Substitutions in an antibody Fv against a Clostridium heavy-metal-associated domain protein

The target is a heavy-metal-associated domain protein from Clostridium.

Target sequence: MKTKITVNGMSCMHCVNHVKECLSEFENVKSVEVDLDSKTAIVESEDKLDQDKVKTALDDYGYEAVAFEEI

Starting Fv, numbered sequentially along each chain: VH: QVQLVESGGGVVQPGRSLRLSCAASGFTFSKYFMHWVRQAPGKGLEWVAVILRYGSKQYYTDSVKGRFTISRDNSKNTLYLQMNTLRAEDTAVYYCARLNLNEEDPRILYMDVWGKGTTVTVSS VL: DIQMTQSPSSLSASVGDRVTITCRASQSDIGSLNWYQQKPGKAPKLLIYAASTLQSGVPSRFSGSGSGTDFTLTISSLQPEDFATYYCQQANLDSATFGGGTKVEIK

Here is the predicted structure of the unmutated complex.
Amino acid sequence: MKTKITVNGMSCMHCVNHVKECLSEFENVKSVEVDLDSKTAIVESEDKLDQDKVKTALDDYGYEAVAFEEI
Amino acid sequence: QVQLVESGGGVVQPGRSLRLSCAASGFTFSKYFMHWVRQAPGKGLEWVAVILRYGSKQYYTDSVKGRFTISRDNSKNTLYLQMNTLRAEDTAVYYCARLNLNEEDPRILYMDVWGKGTTVTVSS
Amino acid sequence: DIQMTQSPSSLSASVGDRVTITCRASQSDIGSLNWYQQKPGKAPKLLIYAASTLQSGVPSRFSGSGSGTDFTLTISSLQPEDFATYYCQQANLDSATFGGGTKVEIK
């Protein structure tokens, strides 16, 4: 399944790489595509993401997940 | 008052270990990334390591990778640097520093609070 | 790896002089460009962040400019307390790199 996450705090390519690194470390995640212009990450996973765990992991980096949208 | 205080420096032989501590007070420690920065005698500043707010990630300068471990205990407001396999070139004053993030523009990053430093001398 | 080249490495100046220190990054997109002052035996002190923003409590004779790869710290009228070493720094989330420093000495 695919989830679109809107992420505040992504302002450069280093941010993109860190968001991708963060989200890819979840064991149920198959792929992560990050778009700097729209400030979104599209996460393909085996099952539904734990939104609270994702928010905490991104917050560790100083990023804020503000929206989760199944697509 | 915002304050950082390093401790644990000393004189050790090459190949030995030291653990540095940095006690934080006057601010919410868990909201900030924390750094170690060192300065060899008569030399400039050299960044050593950073740890994120909750400690899930750490990054190191190449010369210390595999030998140094940065860690934090947010319940004790304390930052650590475990230094293993010390070399003469690790001789320096070690500073801890707080990284400030600008919430309005997160590309703005700077070290706004520094400790006084603790001296590590690696000598045979 | 981002390298920060700072010049000059040292300079001599008199009270009242205008002092200019330069910093060059090896690439663009360096995150934040910051300037620090350090006096002997003391920790560094933040002066300027994001190339041109003065830290609270820093005198207005200090100013920063530049973008891309070329940055400048200017002291418009040097005071006795300004004799120190100055460092530029790039800062990203996962790294920080300092320039080699500029020692400003009394003439």

Every structure and every effect on binding described here is a computed prediction, not a measurement.

The first mutant carries heavy-chain S56E. Against the target, it is predicted to perform worse than the starting design, which remains the running best. Heavy-chain Ser56, in CDR-H2, hydrogen-bonds to target Asp60 through both backbone and side chain. The mutant cannot be placed reliably on the target, but a glutamate here would plausibly set one negative charge against another.

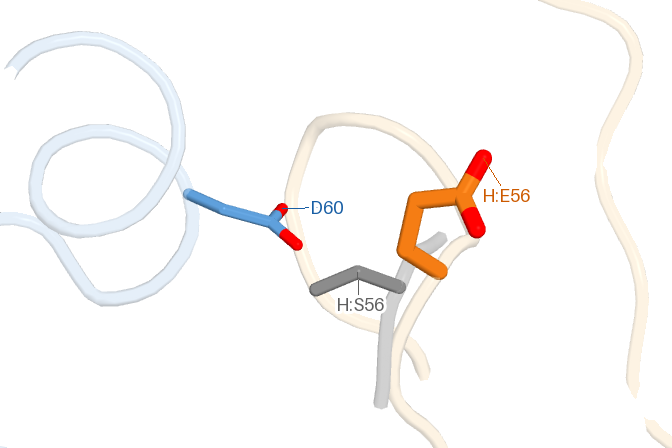
Heavy-chain S56E beside target Asp60, with the old side chain gray, the new one orange and target residues blue. The close-ups each come from a single predicted structure, whose polar contacts are dashed; a bond that most other predictions lack is treated as absent in the text.

If heavy-chain L52K + light-chain D94V were made, binding would probably be compromised. Heavy-chain Leu52 rests against target Asp60 and Tyr61, while light-chain Asp94, in CDR-L3, hydrogen-bonds to target His18. No dependable structure emerges for the pair. Lysine may be costly to bury, and the valine side chain cannot hydrogen-bond, so either could be responsible.

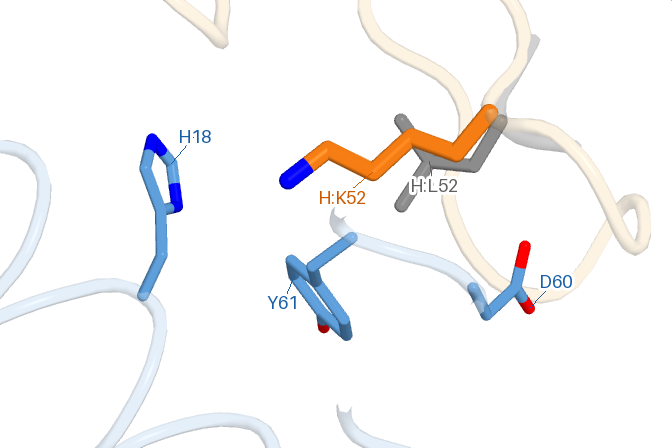
Heavy-chain L52K, laid onto the earlier design's pose, with target His18, Asp60 and Tyr61.

What heavy-chain F33Y + light-chain D29N does to predicted binding is reduce it. Heavy-chain Phe33, in CDR-H1, lies against target Tyr61, whereas light-chain Asp29, in CDR-L1, only grazes target Cys12, Met13 and His14. An added hydroxyl might disturb the aromatic contact, but the new geometry is uncertain and the substitutions cannot be judged separately.

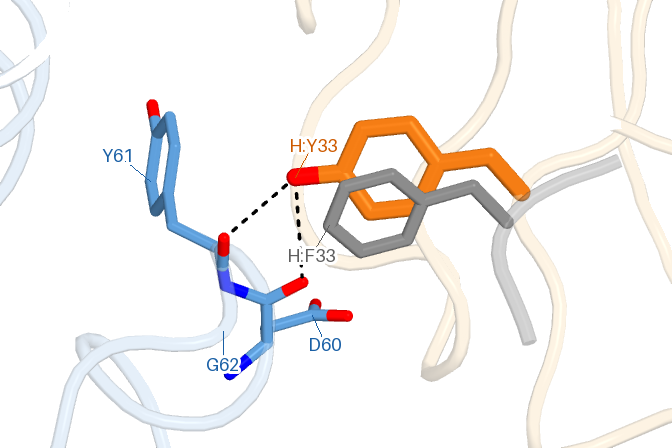
Heavy-chain F33Y with target Asp60, Tyr61 and Gly62.

Per the model, binding after heavy-chain R107Y moves neither up nor down. Arg107, in CDR-H3, lies along target Ser11 and Cys12, and the tyrosine retains the Cys12 contact. A positive charge therefore seems dispensable here. With nothing gained, the running best keeps its arginine.

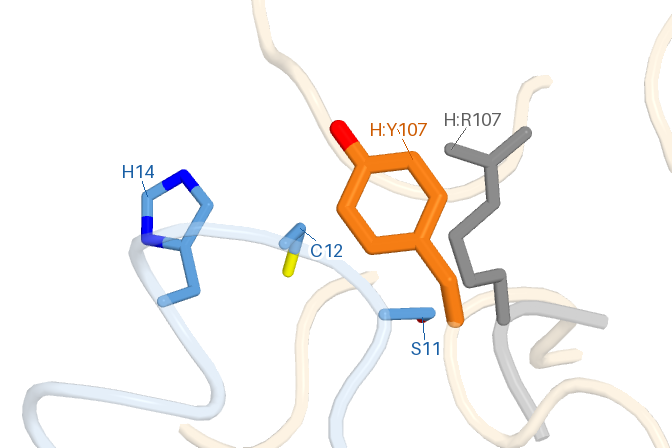
Heavy-chain R107Y near target Ser11, Cys12 and His14.

Heavy-chain K57V + light-chain L93N, when placed in the running best, shifts predicted binding very unfavorably. Heavy-chain Lys57 forms salt bridges with target Glu21 and Glu25 and touches Tyr61. Light-chain Leu93 sits among target His18, Tyr61 and Tyr63. The mutant's contacts are unresolved, but it gives up both a partner for the acids and a nonpolar partner for the rings, which may explain the large loss.

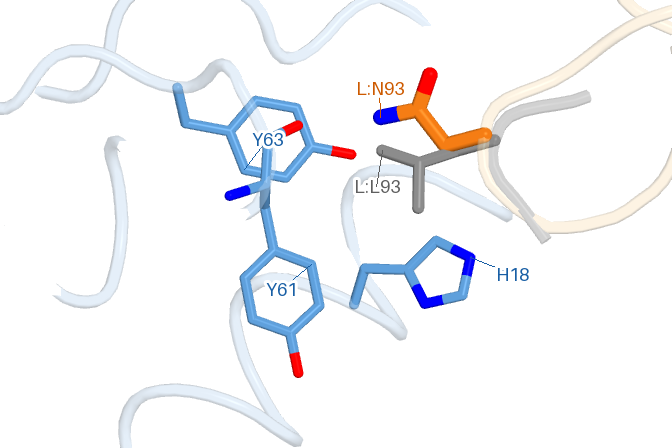
Light-chain L93N, laid onto the earlier design's pose, with target His18, Tyr61 and Tyr63.

Against the target, the heavy-chain Y59H mutant is expected to perform worse than the running best. Tyr59, in CDR-H2, hydrogen-bonds to target Glu21. Histidine is shorter and may not reach as far, although the modelled complex is too uncertain to confirm this.

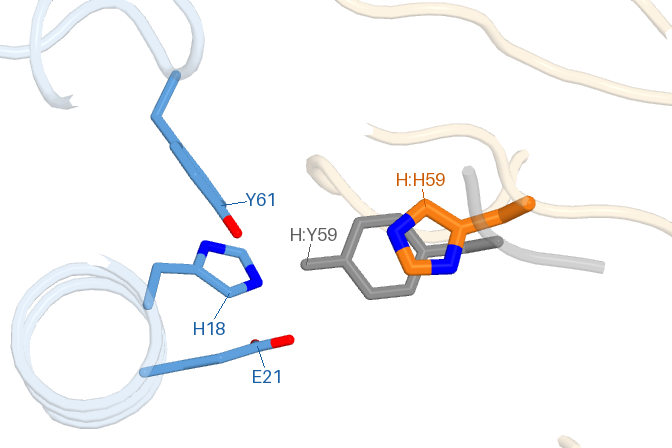
Heavy-chain Y59H with target His18, Glu21 and Tyr61.

If light-chain L93I were made, binding would probably be untouched. Isoleucine keeps the leucine's contacts with target His18 and Tyr63, though not with Tyr61. A nonpolar side chain of the same size apparently serves this aromatic patch about equally well. Leucine stays in the running best.

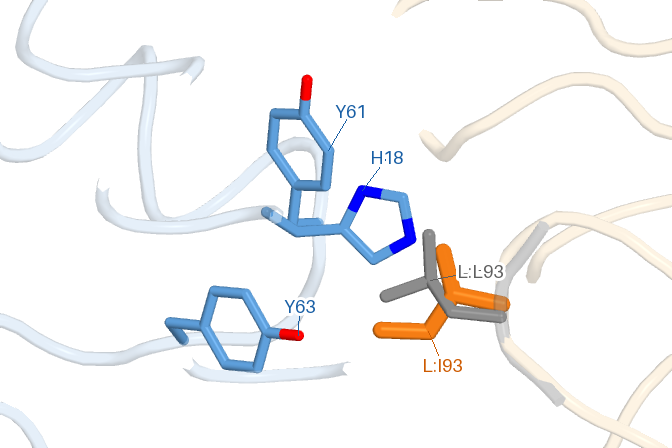
Light-chain L93I among target His18, Tyr61 and Tyr63.

What heavy-chain Y54P does to computed binding is reduce it sharply. Tyr54, in CDR-H2, covers target Thr56, Asp59 and Asp60, hydrogen-bonding to Asp59 and, through its backbone, to Asp60. The mutant has no well-defined placement. Proline lacks the aromatic ring and the backbone amide hydrogen, and it restricts loop shape, so it probably undermines both packing and hydrogen bonding.

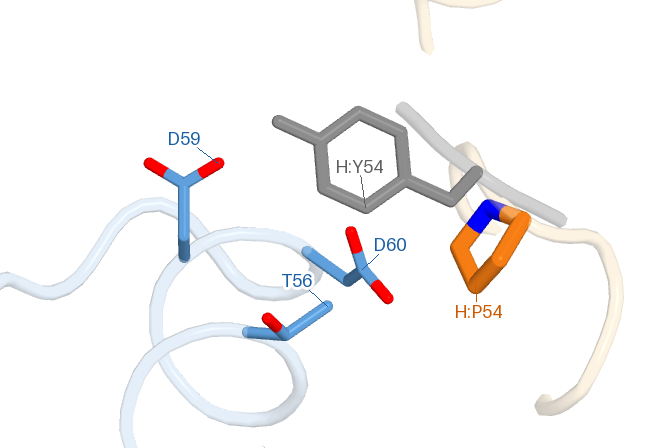
Heavy-chain Y54P with target Thr56, Asp59 and Asp60.

Per the model, binding after light-chain L93Q + D94L moves downward. Light-chain Leu93, beside target His18, Tyr61 and Tyr63, becomes polar, while light-chain Asp94, hydrogen-bonded to His18, becomes nonpolar. The new contacts cannot be trusted. The result agrees with the earlier losses involving these positions, but each of those also combined substitutions.

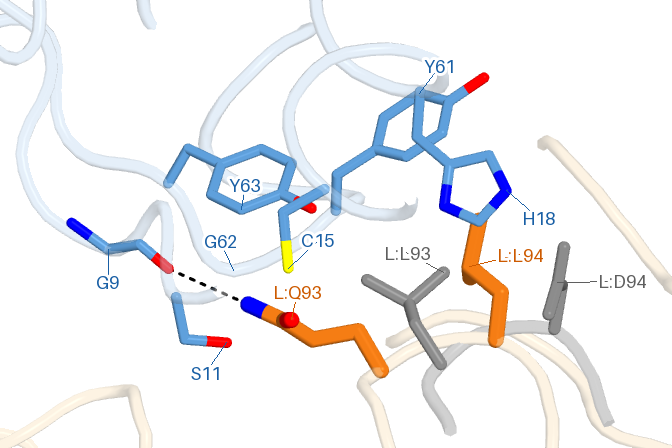
Light-chain L93Q + D94L with target residues including His18, Tyr61 and Tyr63.

Light-chain N92Y, when placed in the running best, leaves predicted binding where it was. Asparagine and tyrosine at this CDR-L3 position both lean on target His14, and elsewhere heavy-chain Arg53 loses its packing against target Asp60. The ring brings no evident net benefit and is not kept.

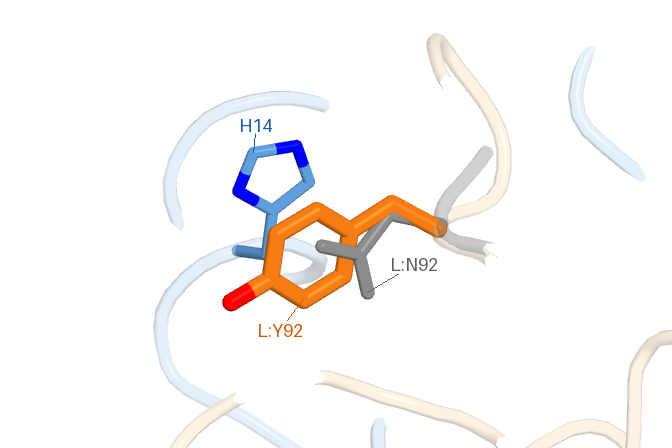
Light-chain N92Y beside target His14.

Against the target, the heavy-chain G55R mutant is predicted to perform far worse than the running best. Gly55 only brushes target Asp60, and the mutant yields no reliable complex, so contacts do not explain the loss. Glycine may permit a backbone turn that holds its CDR-H2 neighbors around Asp60.

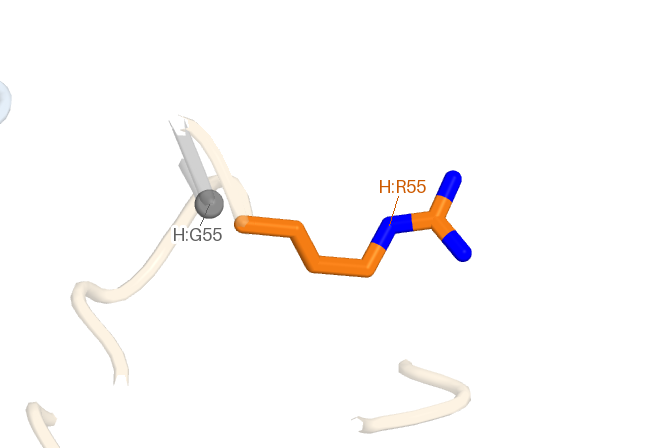
Heavy-chain G55R, with no target residue near enough to be drawn.

If heavy-chain K57S + R107K were made, binding would probably be severely compromised. Serine cannot reproduce the salt bridges from Lys57 to target Glu21 and Glu25, whereas lysine preserves the charge of Arg107 beside target Ser11 and Cys12. Since position 107 tolerates tyrosine, suspicion falls on K57S, but it is not tested alone and the mutant's arrangement is unclear.

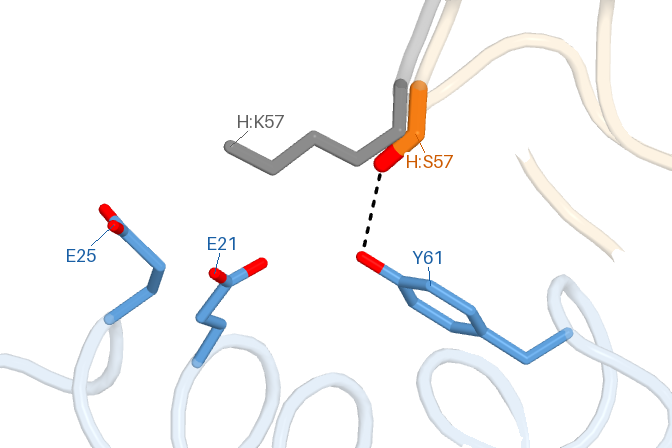
Heavy-chain K57S with target Glu21, Glu25 and Tyr61.

What heavy-chain S56I + P106S does to predicted binding is improve it, and this mutant replaces the starting design as the running best. Ile56 gives up the serine's side-chain hydrogen bond to target Asp60, keeps the backbone one, and packs against target Thr56 and Asp60. In CDR-H3, where Pro106 simply rests on target Gly9, Ser106 hydrogen-bonds to the Gly9 backbone and to target Ser11.

Elsewhere, the backbones of heavy-chain Gly55 and Lys57 gain hydrogen bonds to target Asp60, and heavy-chain Tyr59 gains one to target Tyr61. Heavy-chain Arg53 loses its bond to the target Asp59 backbone, and heavy-chain Arg107 leaves target Ser11. CDR-H2 seems to close more snugly around Asp60, though either substitution could supply the gain.

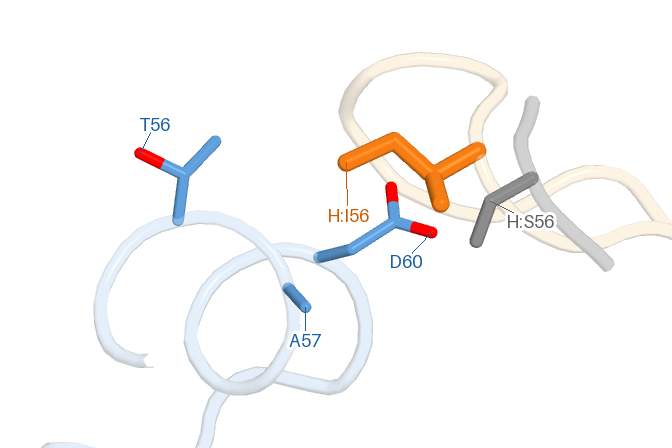
Heavy-chain S56I with target Thr56, Ala57 and Asp60.

Per the model, binding after heavy-chain K57H moves upward, and the substitution is carried forward. The lysine's salt bridges to target Glu21 and Glu25 give way to histidine hydrogen bonds with Glu25 and Asp60, while the backbone bond to Asp60 and the contact with Tyr61 persist. Heavy-chain Tyr59 lets go of target Glu21, and light-chain Leu93 of target Tyr61. The salt bridges thus appear replaceable. What may matter is a polar side chain long enough to reach the acids, which neither valine nor serine offers.

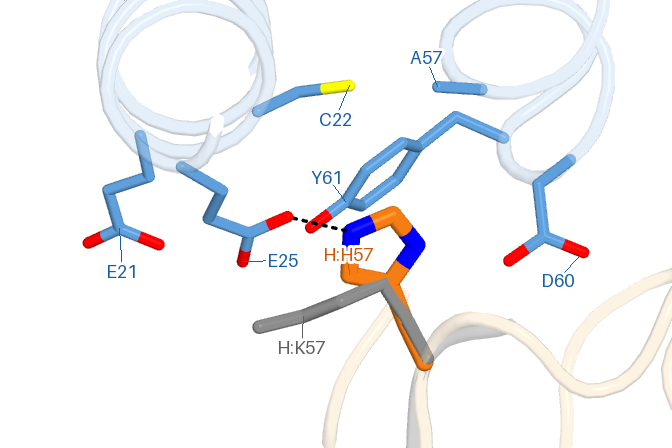
Heavy-chain K57H with target residues including Glu21, Glu25, Asp60 and Tyr61.

Heavy-chain L52F, when placed in the running best, causes a large unfavorable shift in computed binding. Phenylalanine touches target Asp60 and Tyr61 just as leucine does, while light-chain Asp94 loses its hydrogen bond to target His18. These contacts hardly account for so large a loss. Possibly the bulkier ring strains a closely fitted site.

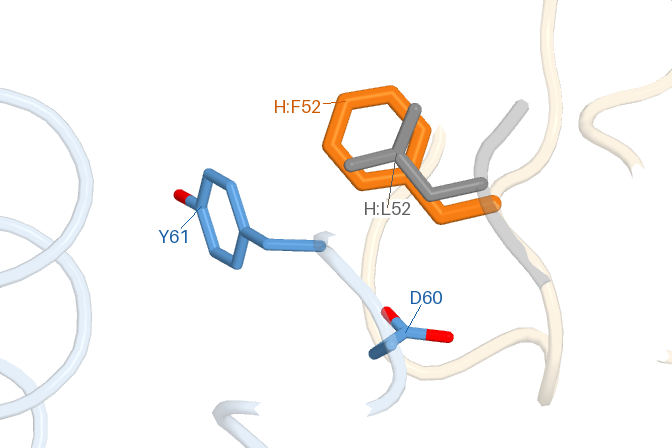
Heavy-chain L52F against target Asp60 and Tyr61.

Against the target, the heavy-chain R53Y + light-chain D29Q mutant is expected to perform worse than the running best. Heavy-chain Tyr53 spreads over target Asp60, Tyr61 and Gly62 and keeps the backbone-to-backbone bond with Asp60, but lacks the arginine's salt bridge to Asp59. Heavy-chain Tyr54 also loses its hydrogen bond to Asp59, while heavy-chain His57 picks up target Ala57. Light-chain Gln29 makes no lasting contact where aspartate skims target His14. A weaker hold on Asp59 is a likely cause, though not an isolated one.

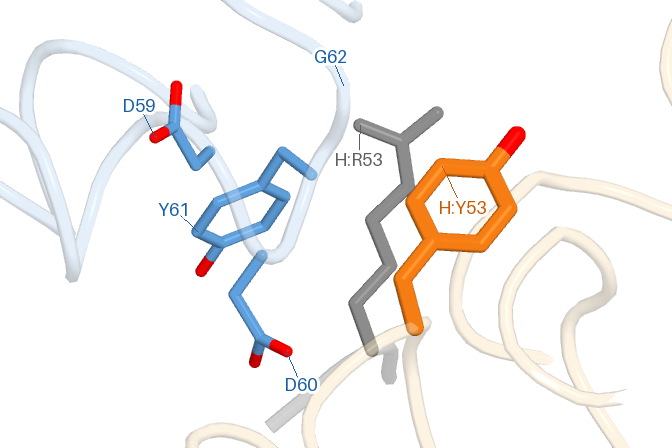
Heavy-chain R53Y with target Asp59, Asp60, Tyr61 and Gly62.

If light-chain N92W were made, binding would probably be improved, so it joins the running best. By this stage Asn92 has no consistent contact with the target. Tryptophan settles against target His14, and light-chain Leu93 regains target Tyr61. The broad indole may cover the histidine better than tyrosine does, but N92Y is tested in an earlier background, so ring size need not be the whole difference.

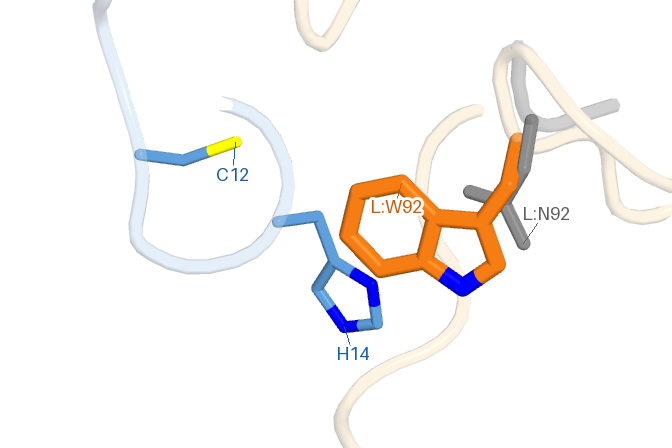
Light-chain N92W near target Cys12 and His14.

What heavy-chain I56S does to predicted binding is reduce it, so isoleucine stays. Serine recovers its side-chain hydrogen bond to target Asp60 but forfeits the packing on Thr56 and Asp60, and heavy-chain Gly55 and His57 lose their hydrogen bonds to Asp60. New contacts from heavy-chain His57 to target Tyr61 and from heavy-chain Leu101 to target Gly62 do not compensate, and heavy-chain Glu103 approaches the like-charged target Asp59. This reversion isolates a contribution from Ile56, which plausibly helps seat the whole loop.

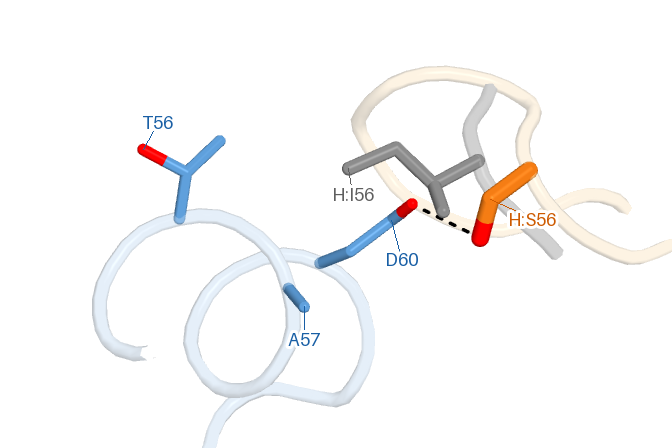
Heavy-chain I56S with target Thr56, Ala57 and Asp60.

The best design overall carries heavy-chain S56I + K57H + P106S and light-chain N92W. It is predicted to bind far better than the starting design, and its interface is modelled with confidence.

Final Fv: VH: QVQLVESGGGVVQPGRSLRLSCAASGFTFSKYFMHWVRQAPGKGLEWVAVILRYGIHQYYTDSVKGRFTISRDNSKNTLYLQMNTLRAEDTAVYYCARLNLNEEDSRILYMDVWGKGTTVTVSS VL: DIQMTQSPSSLSASVGDRVTITCRASQSDIGSLNWYQQKPGKAPKLLIYAASTLQSGVPSRFSGSGSGTDFTLTISSLQPEDFATYYCQQAWLDSATFGGGTKVEIK

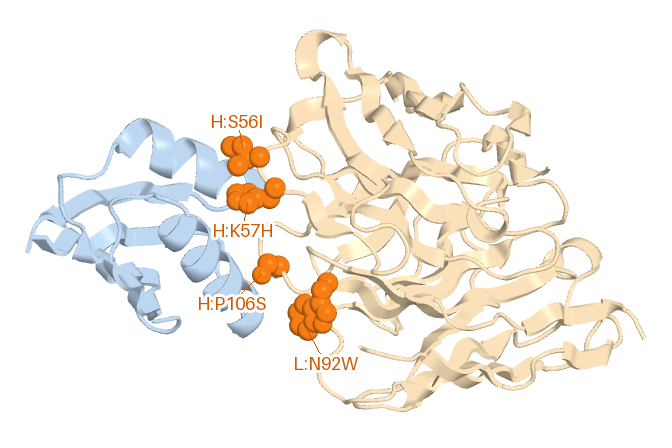
The whole final complex, with the target pale blue, the binder pale orange and side chains that differ from the start as orange spheres.

The predictions favor a binder whose CDR-H2 surrounds target Asp60 with backbone hydrogen bonds. On the heavy chain, this loop does best with Arg53 and Tyr54 engaging target Asp59, glycine at 55, nonpolar isoleucine at 56 against target Thr56, and histidine at 57 reaching target Glu25 and Asp60. Target Tyr61 is served by nonpolar packing from heavy-chain Phe33 and Leu52 and a hydrogen bond from heavy-chain Tyr59. Heavy-chain Ser106 offers a polar partner to target Ser11, although its separate worth is untested, and heavy-chain position 107 accepts arginine or tyrosine. On the light chain, the predictions favor tryptophan at 92 against target His14, leucine or isoleucine at 93 and, less certainly, aspartate at 94 beside target His18.

On the heavy chain, the predictions disfavor phenylalanine at 52, proline at 54, arginine at 55, glutamate at 56 and histidine at 59. Paired substitutions add more tentative warnings against a short side chain at heavy-chain 57, a polar one at light-chain 93, and loss of the salt bridge to target Asp59.